Antibody Fv variants against a Eubacteriales acyl carrier protein

The target is acyl carrier protein from Eubacteriales: MDRNEILNKLREIFSDKLKIVSNPEMVNESTNLSTDYNIDSMKVISLIVELEELFGISIDSEDITIETLTEVGKLITFIENGK

The starting Fv, with VH and VL each numbered sequentially: VH: DVQLQESGPSLVKPSQTLSLTCSVTGDDISSSEDSWIRKFPGNRLEYMGFVVSRRLIYYNPSLKSRISITRDTSKNQYYLDLNSVTTEDTATYYCANNFLEYWGQGTLVTVSA VL: DIVLTQSPATLSVTPGNSVSLSCRASQSISTSLHWYQQKSHESPRLLIKYANELLSGIPSRFSGSGSGTDFTLSINSVETEDFGMYFCQQSRGFDQTFGGGTKLEIK

A model of the two together, with the target as the first chain:
Amino acid sequence: MDRNEILNKLREIFSDKLKIVSNPEMVNESTNLSTDYNIDSMKVISLIVELEELFGISIDSEDITIETLTEVGKLITFIENGK
Amino acid sequence: DVQLQESGPSLVKPSQTLSLTCSVTGDDISSSEDSWIRKFPGNRLEYMGFVVSRRLIYYNPSLKSRISITRDTSKNQYYLDLNSVTTEDTATYYCANNFLEYWGQGTLVTVSA
Amino acid sequence: DIVLTQSPATLSVTPGNSVSLSCRASQSISTSLHWYQQKSHESPRLLIKYANELLSGIPSRFSGSGSGTDFTLSINSVETEDFGMYFCQQSRGFDQTFGGGTKLEIK
């Protein structure tokens, strides 16, 4: 799965599942969910659930930081590497 | 309809381990945040912690040396173990999931000699 | 830790009148503030999430407002089934905390 496919799936999660983004097309690799969309701990937990289900990955608290989860470019790299 | 039910002892002696089970029906716990909350005499609520996956667990820092939250997705159950209890751990214990939207009935656990 | 201070501790009201319950956070939590009702011998029930989002099945006489540090739960025309405890809870960080509660009782 390439980075653009991952980005499009993330846009759907942010808009449809988490409902933190009203215009998903404005989301790009430079987007920071924490500063740009005011994500909180409940939304981060919800994001983790959606990522594990959609991409078939297992997220360990030791393997990922809040920073990695909220910086879209870093999140895409994490998903791309299977982590 | 999602239903949660706590089970376990109602009386535990000091220094022992309090162990509770939350049984969930109507939803798959692997897709949710699974939490424990307790209510002390005097109406104070304390969030104890959660588990989301085998590897993403949060514990309230005041409890972190004594608490363990685990789950068995094949039984659709999750568990609380609280070690080395004292009378100050007397409370009504609730399981809750889906970001505290669904709650069990609560179970009163008394810690007494 | 983020401390939530609820006031008043007890609020007496005649059914039919409207009330407002206050929750104040020790630091900004944006809109990550949720309201629960707990009646005697029942578990808590989530009424409002994210300051103003009313959950399905909750009567429209309940509403919430606020952001930052000051939040309000309003009940328009209190009914007898509304008496009980009301708690606020924040989810800004994983260190989630509850307010001390407001008891809503009949005057």

All structures and outcomes described here are computed predictions, and none has been measured.

1. The first candidate changes VH serine 53 to glycine. The serine only grazes target Glu52 and Ile59. Predicted affinity is essentially unchanged, so the starting design remains the incumbent. Glycine stays near target Glu52, and nearby VH Leu56 gains a backbone hydrogen bond while VH Arg55 loses one. The serine apparently contributes little here.

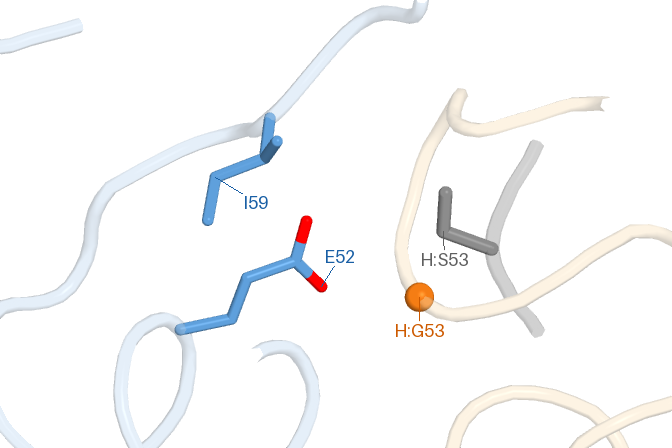
VH serine 53 (gray) to glycine (orange), with target Glu52 and Ile59 in blue. Dashes in these pictures mark polar contacts in a single prediction; only those that persist from model to model count as bonds in the text.

2. VL arginine 92 to serine is paired with VL phenylalanine 94 to leucine. The arginine brushes target Asp40 and Ser41, while the phenylalanine rests against target Ser41, Ile45 and Ile66. The pair is expected to reduce affinity and is dropped. Both new residues merely skim target Ser41. Lost hydrophobic contact is a plausible cause, although neither swap is isolated.

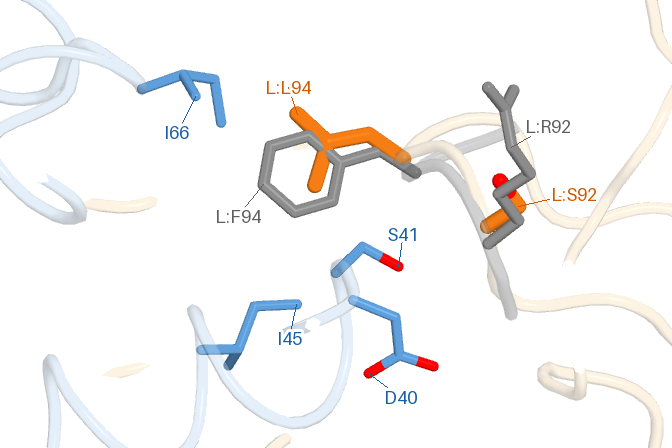
VL arginine 92 to serine and phenylalanine 94 to leucine, with target Asp40, Ser41, Ile45 and Ile66.

3. Swapping VH arginine 55 to glycine alters a residue that lies against target Asp60 and hydrogen-bonds through its backbone to target Ser61. By the model, binding is about as likely as before, and the incumbent stays. Glycine makes only faint contact with target Ile59 and Asp60, but VH Leu56 now meets that aspartate, perhaps compensating.

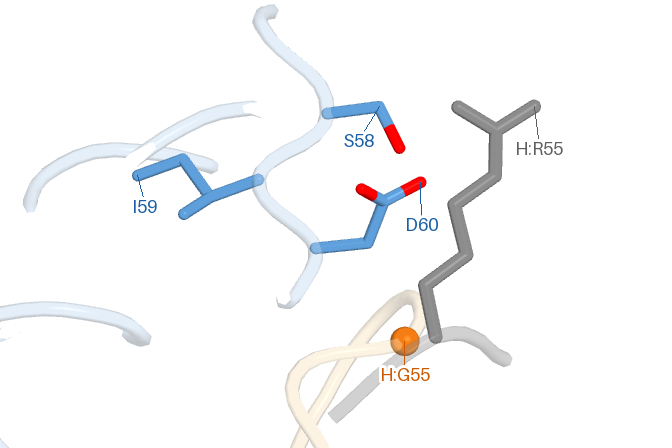
VH arginine 55 to glycine, with target Ser58, Ile59 and Asp60.

4. This candidate combines VH leucine 56 to phenylalanine with VH isoleucine 57 to arginine. The leucine touches target Ile48 and Ser61; the isoleucine has no stable contact. The swaps are expected to enhance affinity greatly, and both enter the new incumbent. Phenylalanine keeps the leucine's contacts and adds target Ile59 and Leu69, while the arginine's backbone hydrogen-bonds to target Ser61. The larger ring probably fills a hydrophobic hollow more completely, though this comparison cannot apportion credit.

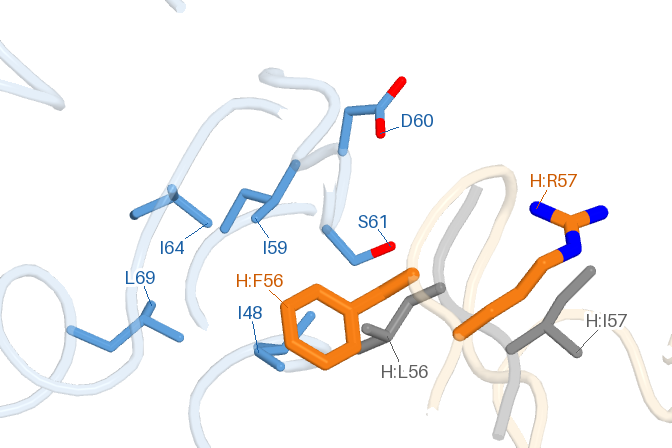
VH leucine 56 to phenylalanine and isoleucine 57 to arginine, with target Ile48, Ile59, Ser61 and Leu69.

5. VH phenylalanine 56 to isoleucine accompanies VL tyrosine 50 to arginine. The phenylalanine contacts target Ile48, Ile59, Ser61 and Leu69; the tyrosine hydrogen-bonds to target Asp40 and lies along Met42 and Lys43. The model finds this candidate far less likely to bind, and it is discarded. Isoleucine picks up target Asp60 but misses Leu69, and arginine hardly reaches target Met42. Backbone bonds to target Ser41 and Ser61 also disappear. Poorer packing at either position could be responsible.

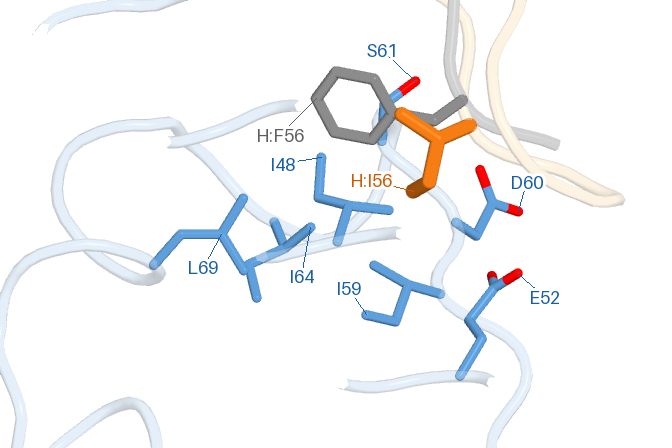
VH phenylalanine 56 to isoleucine, with target Ile48, Ile59, Asp60, Ser61 and Leu69.

6. The swap of VL glycine 93 to glutamate adds a side chain where the backbone hydrogen-bonds to target Ser41. Enhanced affinity is expected, making this candidate the incumbent. Glutamate keeps the same bond and adds no other, so the contacts do not explain the gain. Replacing a flexible glycine may steady the loop.

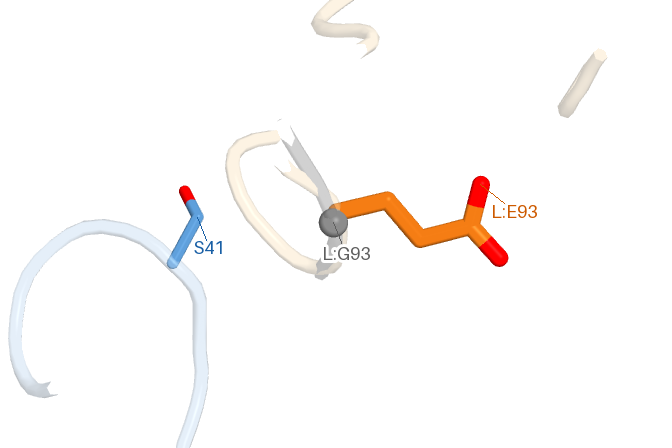
VL glycine 93 to glutamate, with target Ser41.

7. VH phenylalanine 56 to aspartate comes with VL tyrosine 50 to asparagine. In the incumbent, the phenylalanine meets target Ile48, Ser61 and Leu69, and the tyrosine engages target Asp40 and Met42. Binding becomes much less likely, by the model, and neither swap is kept. Aspartate hydrogen-bonds to target Ser61 but gives up the hydrophobic contacts, while asparagine finds no steady partner. Placing a charge beside nonpolar side chains is probably costly, although the VL swap may contribute.

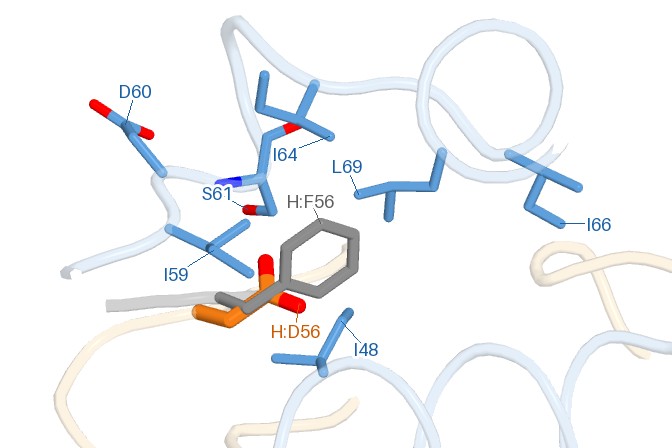
VH phenylalanine 56 to aspartate, with target Ile48, Ser61 and Leu69.

8. Changing VL phenylalanine 94 to tryptophan enlarges a ring that sits against target Ser41, Val44, Ile45 and Ile66. This is expected to reduce affinity, so the incumbent stands. Tryptophan touches the same residues, but VL Arg92 loses hydrogen bonds to the target backbone at Asn38, Ile39 and Ser41. The extra bulk may displace the loop.

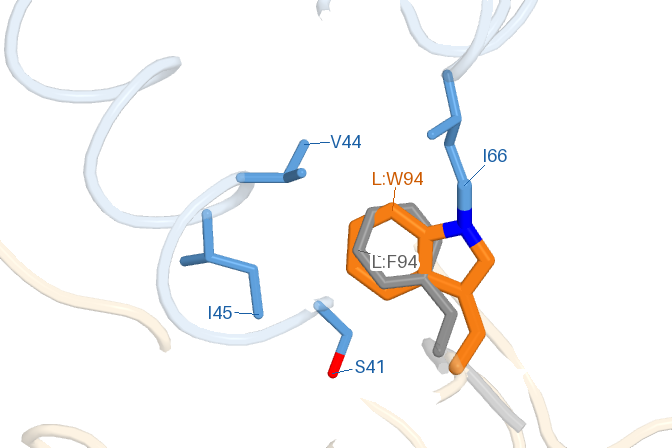
VL phenylalanine 94 to tryptophan, with target Ser41, Val44, Ile45 and Ile66.

9. VH phenylalanine 99 to histidine is combined with VL serine 30 to asparagine. The phenylalanine leans on target Met42 and Ile45, and the serine hydrogen-bonds to target Asn38. Modelled affinity holds level, and the pair is not adopted. Both new residues preserve those interactions, with histidine adding a hydrogen bond to target Ser46 and asparagine settling against target Asn38. VL Arg92 loses its bonds to target Asn38, possibly offsetting the gains.

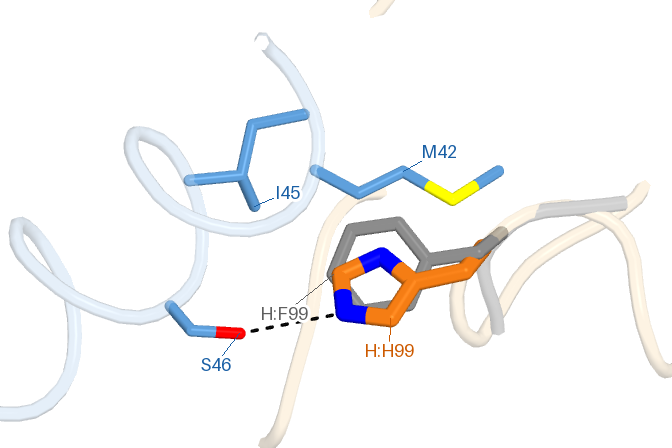
VH phenylalanine 99 to histidine, with target Met42, Ile45 and Ser46.

10. This candidate carries VH arginine 55 to lysine and VL leucine 55 to glutamate. The arginine forms a salt bridge with target Asp60 and backbone bonds with target Ser61; the leucine has no lasting target contact. Little change in affinity is expected, and the incumbent is retained. Lysine keeps the backbone bonds without the salt bridge, and glutamate remains unengaged. The bridge therefore seems dispensable.

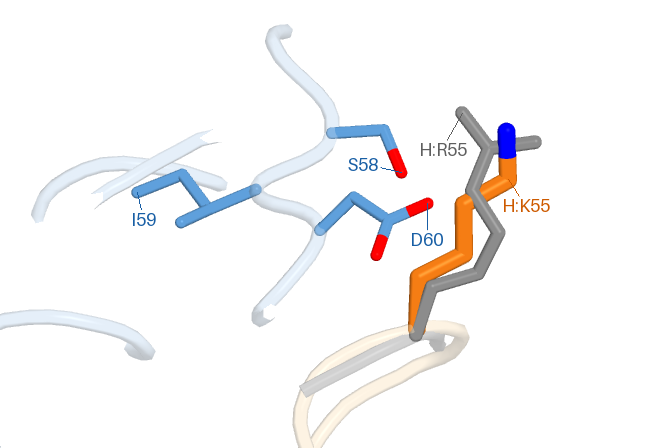
VH arginine 55 to lysine, with target Ser58, Ile59 and Asp60.

11. VL serine 30 to asparagine now appears alone, replacing a hydrogen-bond partner of target Asn38. The model rates it about as likely to bind as the incumbent, which stays. Asparagine rests against target Asn38 without the bond, suggesting that either small polar residue serves here.

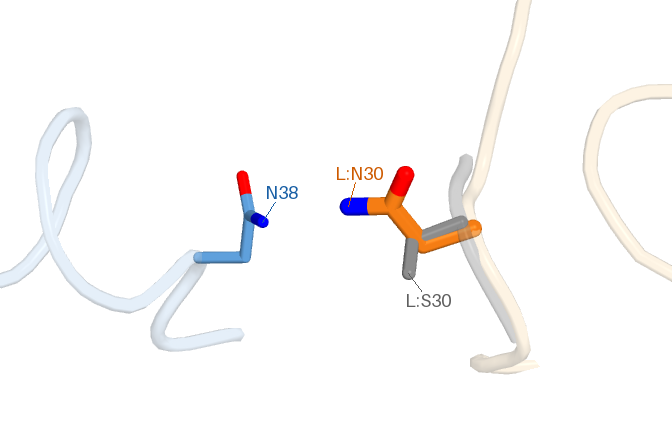
VL serine 30 to asparagine, with target Asn38.

12. VH phenylalanine 56 to leucine restores the starting residue where the ring contacts target Ile48, Ser61 and Leu69. The swap is expected to reduce affinity sharply and is rejected. Leucine still touches target Ile48 and Ser61 but falls short of Leu69, and VL Arg92 loses a bond to target Asn38. This isolates VH position 56 and supports the inference that the ring's reach matters in candidate 4.

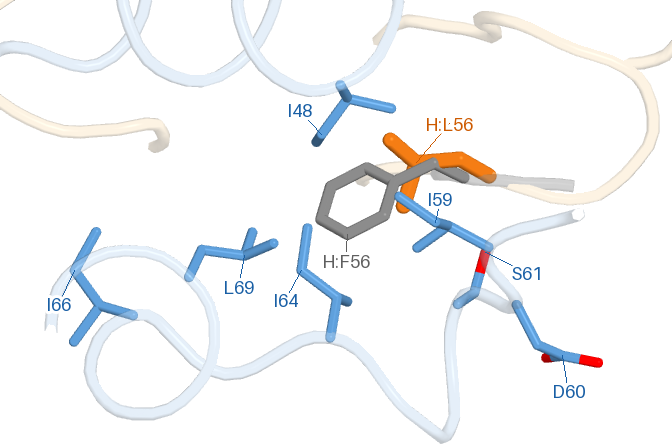
VH phenylalanine 56 to leucine, with target Ile48, Ser61 and Leu69.

13. VH serine 53 to glycine is joined with VH phenylalanine 99 to histidine. The serine now hydrogen-bonds to target Glu52, and the phenylalanine touches target Met42 and Ile45. By the model this candidate is more likely to bind, and it becomes the incumbent. Histidine retains the ring's contacts and hydrogen-bonds to target Ser46. Glycine only brushes target Glu52, but neighboring VH Arg54 lies against that glutamate and bonds to it through the backbone. VH Val52 gains target Ile48, while some VL contacts lapse. Each swap appears earlier without benefit (candidates 1 and 9), so the gain may depend on their combination or on the surrounding sequence.

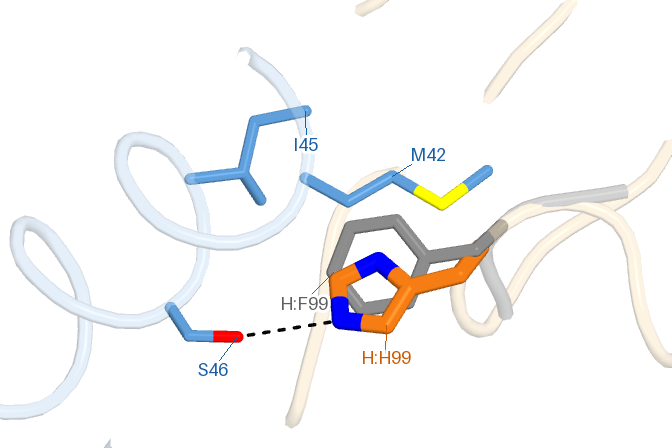
VH phenylalanine 99 to histidine, with target Met42, Ile45 and Ser46.

14. VL glutamate 93 to aspartate is paired with VL glutamine 96 to leucine. The glutamate's backbone bonds to target Ser41, and the glutamine skirts target Ser41 and Met42. Predicted affinity scarcely moves, leaving the incumbent in place. Aspartate preserves the bond, and leucine gains contact with target Met42 as VL His34 loses it, apparently an even exchange.

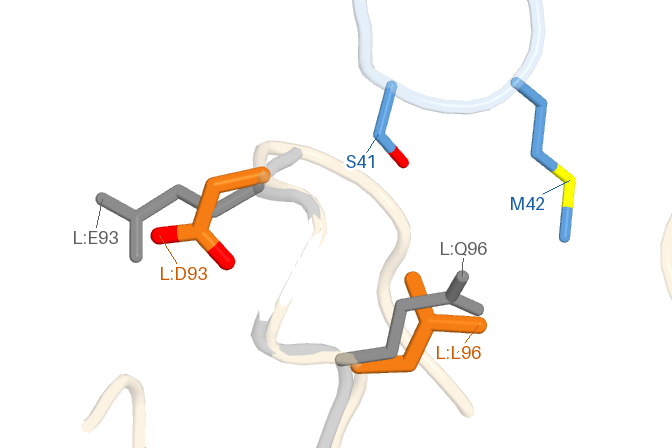
VL glutamate 93 to aspartate and glutamine 96 to leucine, with target Ser41 and Met42.

15. VL tyrosine 50 to glycine removes a side chain that hydrogen-bonds to target Asp40 and lies against target Lys43. No appreciable change in affinity is expected, and the incumbent is kept. Glycine has no steady contact, while VL Arg92 regains its backbone bond with target Ser41. The tyrosine thus appears dispensable, pointing toward VH position 56 in candidates 5 and 7, although arginine or asparagine at VL position 50 could carry its own penalty.

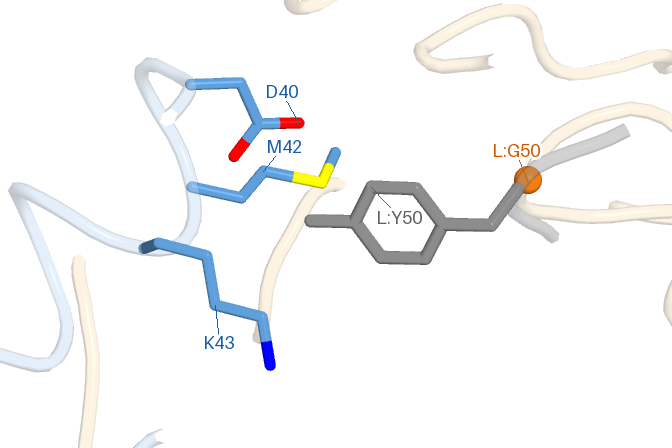
VL tyrosine 50 to glycine, with target Asp40, Met42 and Lys43.

The best design overall is candidate 13: VH: DVQLQESGPSLVKPSQTLSLTCSVTGDDISSSEDSWIRKFPGNRLEYMGFVVGRRFRYYNPSLKSRISITRDTSKNQYYLDLNSVTTEDTATYYCANNHLEYWGQGTLVTVSA VL: DIVLTQSPATLSVTPGNSVSLSCRASQSISTSLHWYQQKSHESPRLLIKYANELLSGIPSRFSGSGSGTDFTLSINSVETEDFGMYFCQQSREFDQTFGGGTKLEIK

It differs from the start by VH Gly53, Phe56, Arg57 and His99 and by VL Glu93. Its interface is confidently predicted, and by the model it is far more likely to bind than the starting Fv.

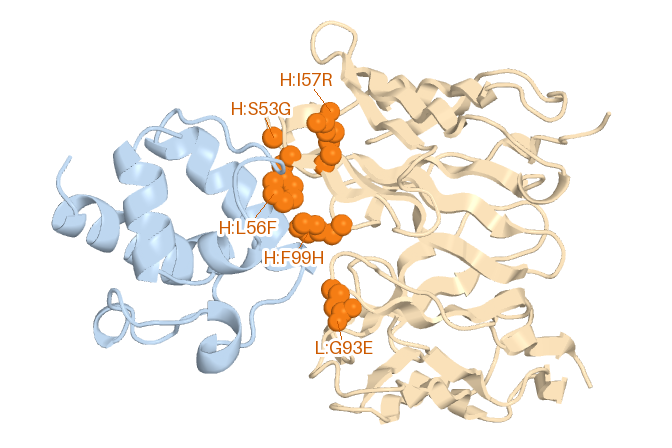
The final complex, with the target pale blue, the Fv pale orange and side chains that differ from the start as orange spheres.

Against this target, the predictions most clearly favor phenylalanine at VH position 56, spanning target Ile48 and Leu69. Leucine, isoleucine and aspartate all miss the latter, and each candidate introducing one fares far worse. Phenylalanine is also preferred at VL position 94, beside target Val44 and Ile66, where tryptophan is disfavored, as is leucine when paired with VL Ser92.

Around these rings, the favored design covers target Met42 and Ile45 with a ring at VH position 99, best as histidine bonding to target Ser46 in company with VH Gly53. VL Ser32 and Ser91 offer hydrogen bonds to target Asp40, though neither is varied. Backbone bonds join VH residues 55 to 57 to the target loop around Ser61, and VL residues 91 and 93 to target Ser41. At VL position 93, glutamate is preferred to glycine, and aspartate seems comparable.

Side chains at VH position 55 and VL position 30 appear to matter less, and VL Tyr50 can be removed with little predicted effect. The predictions chiefly advise against shrinking or charging the side chain at VH position 56 and enlarging the ring at VL position 94.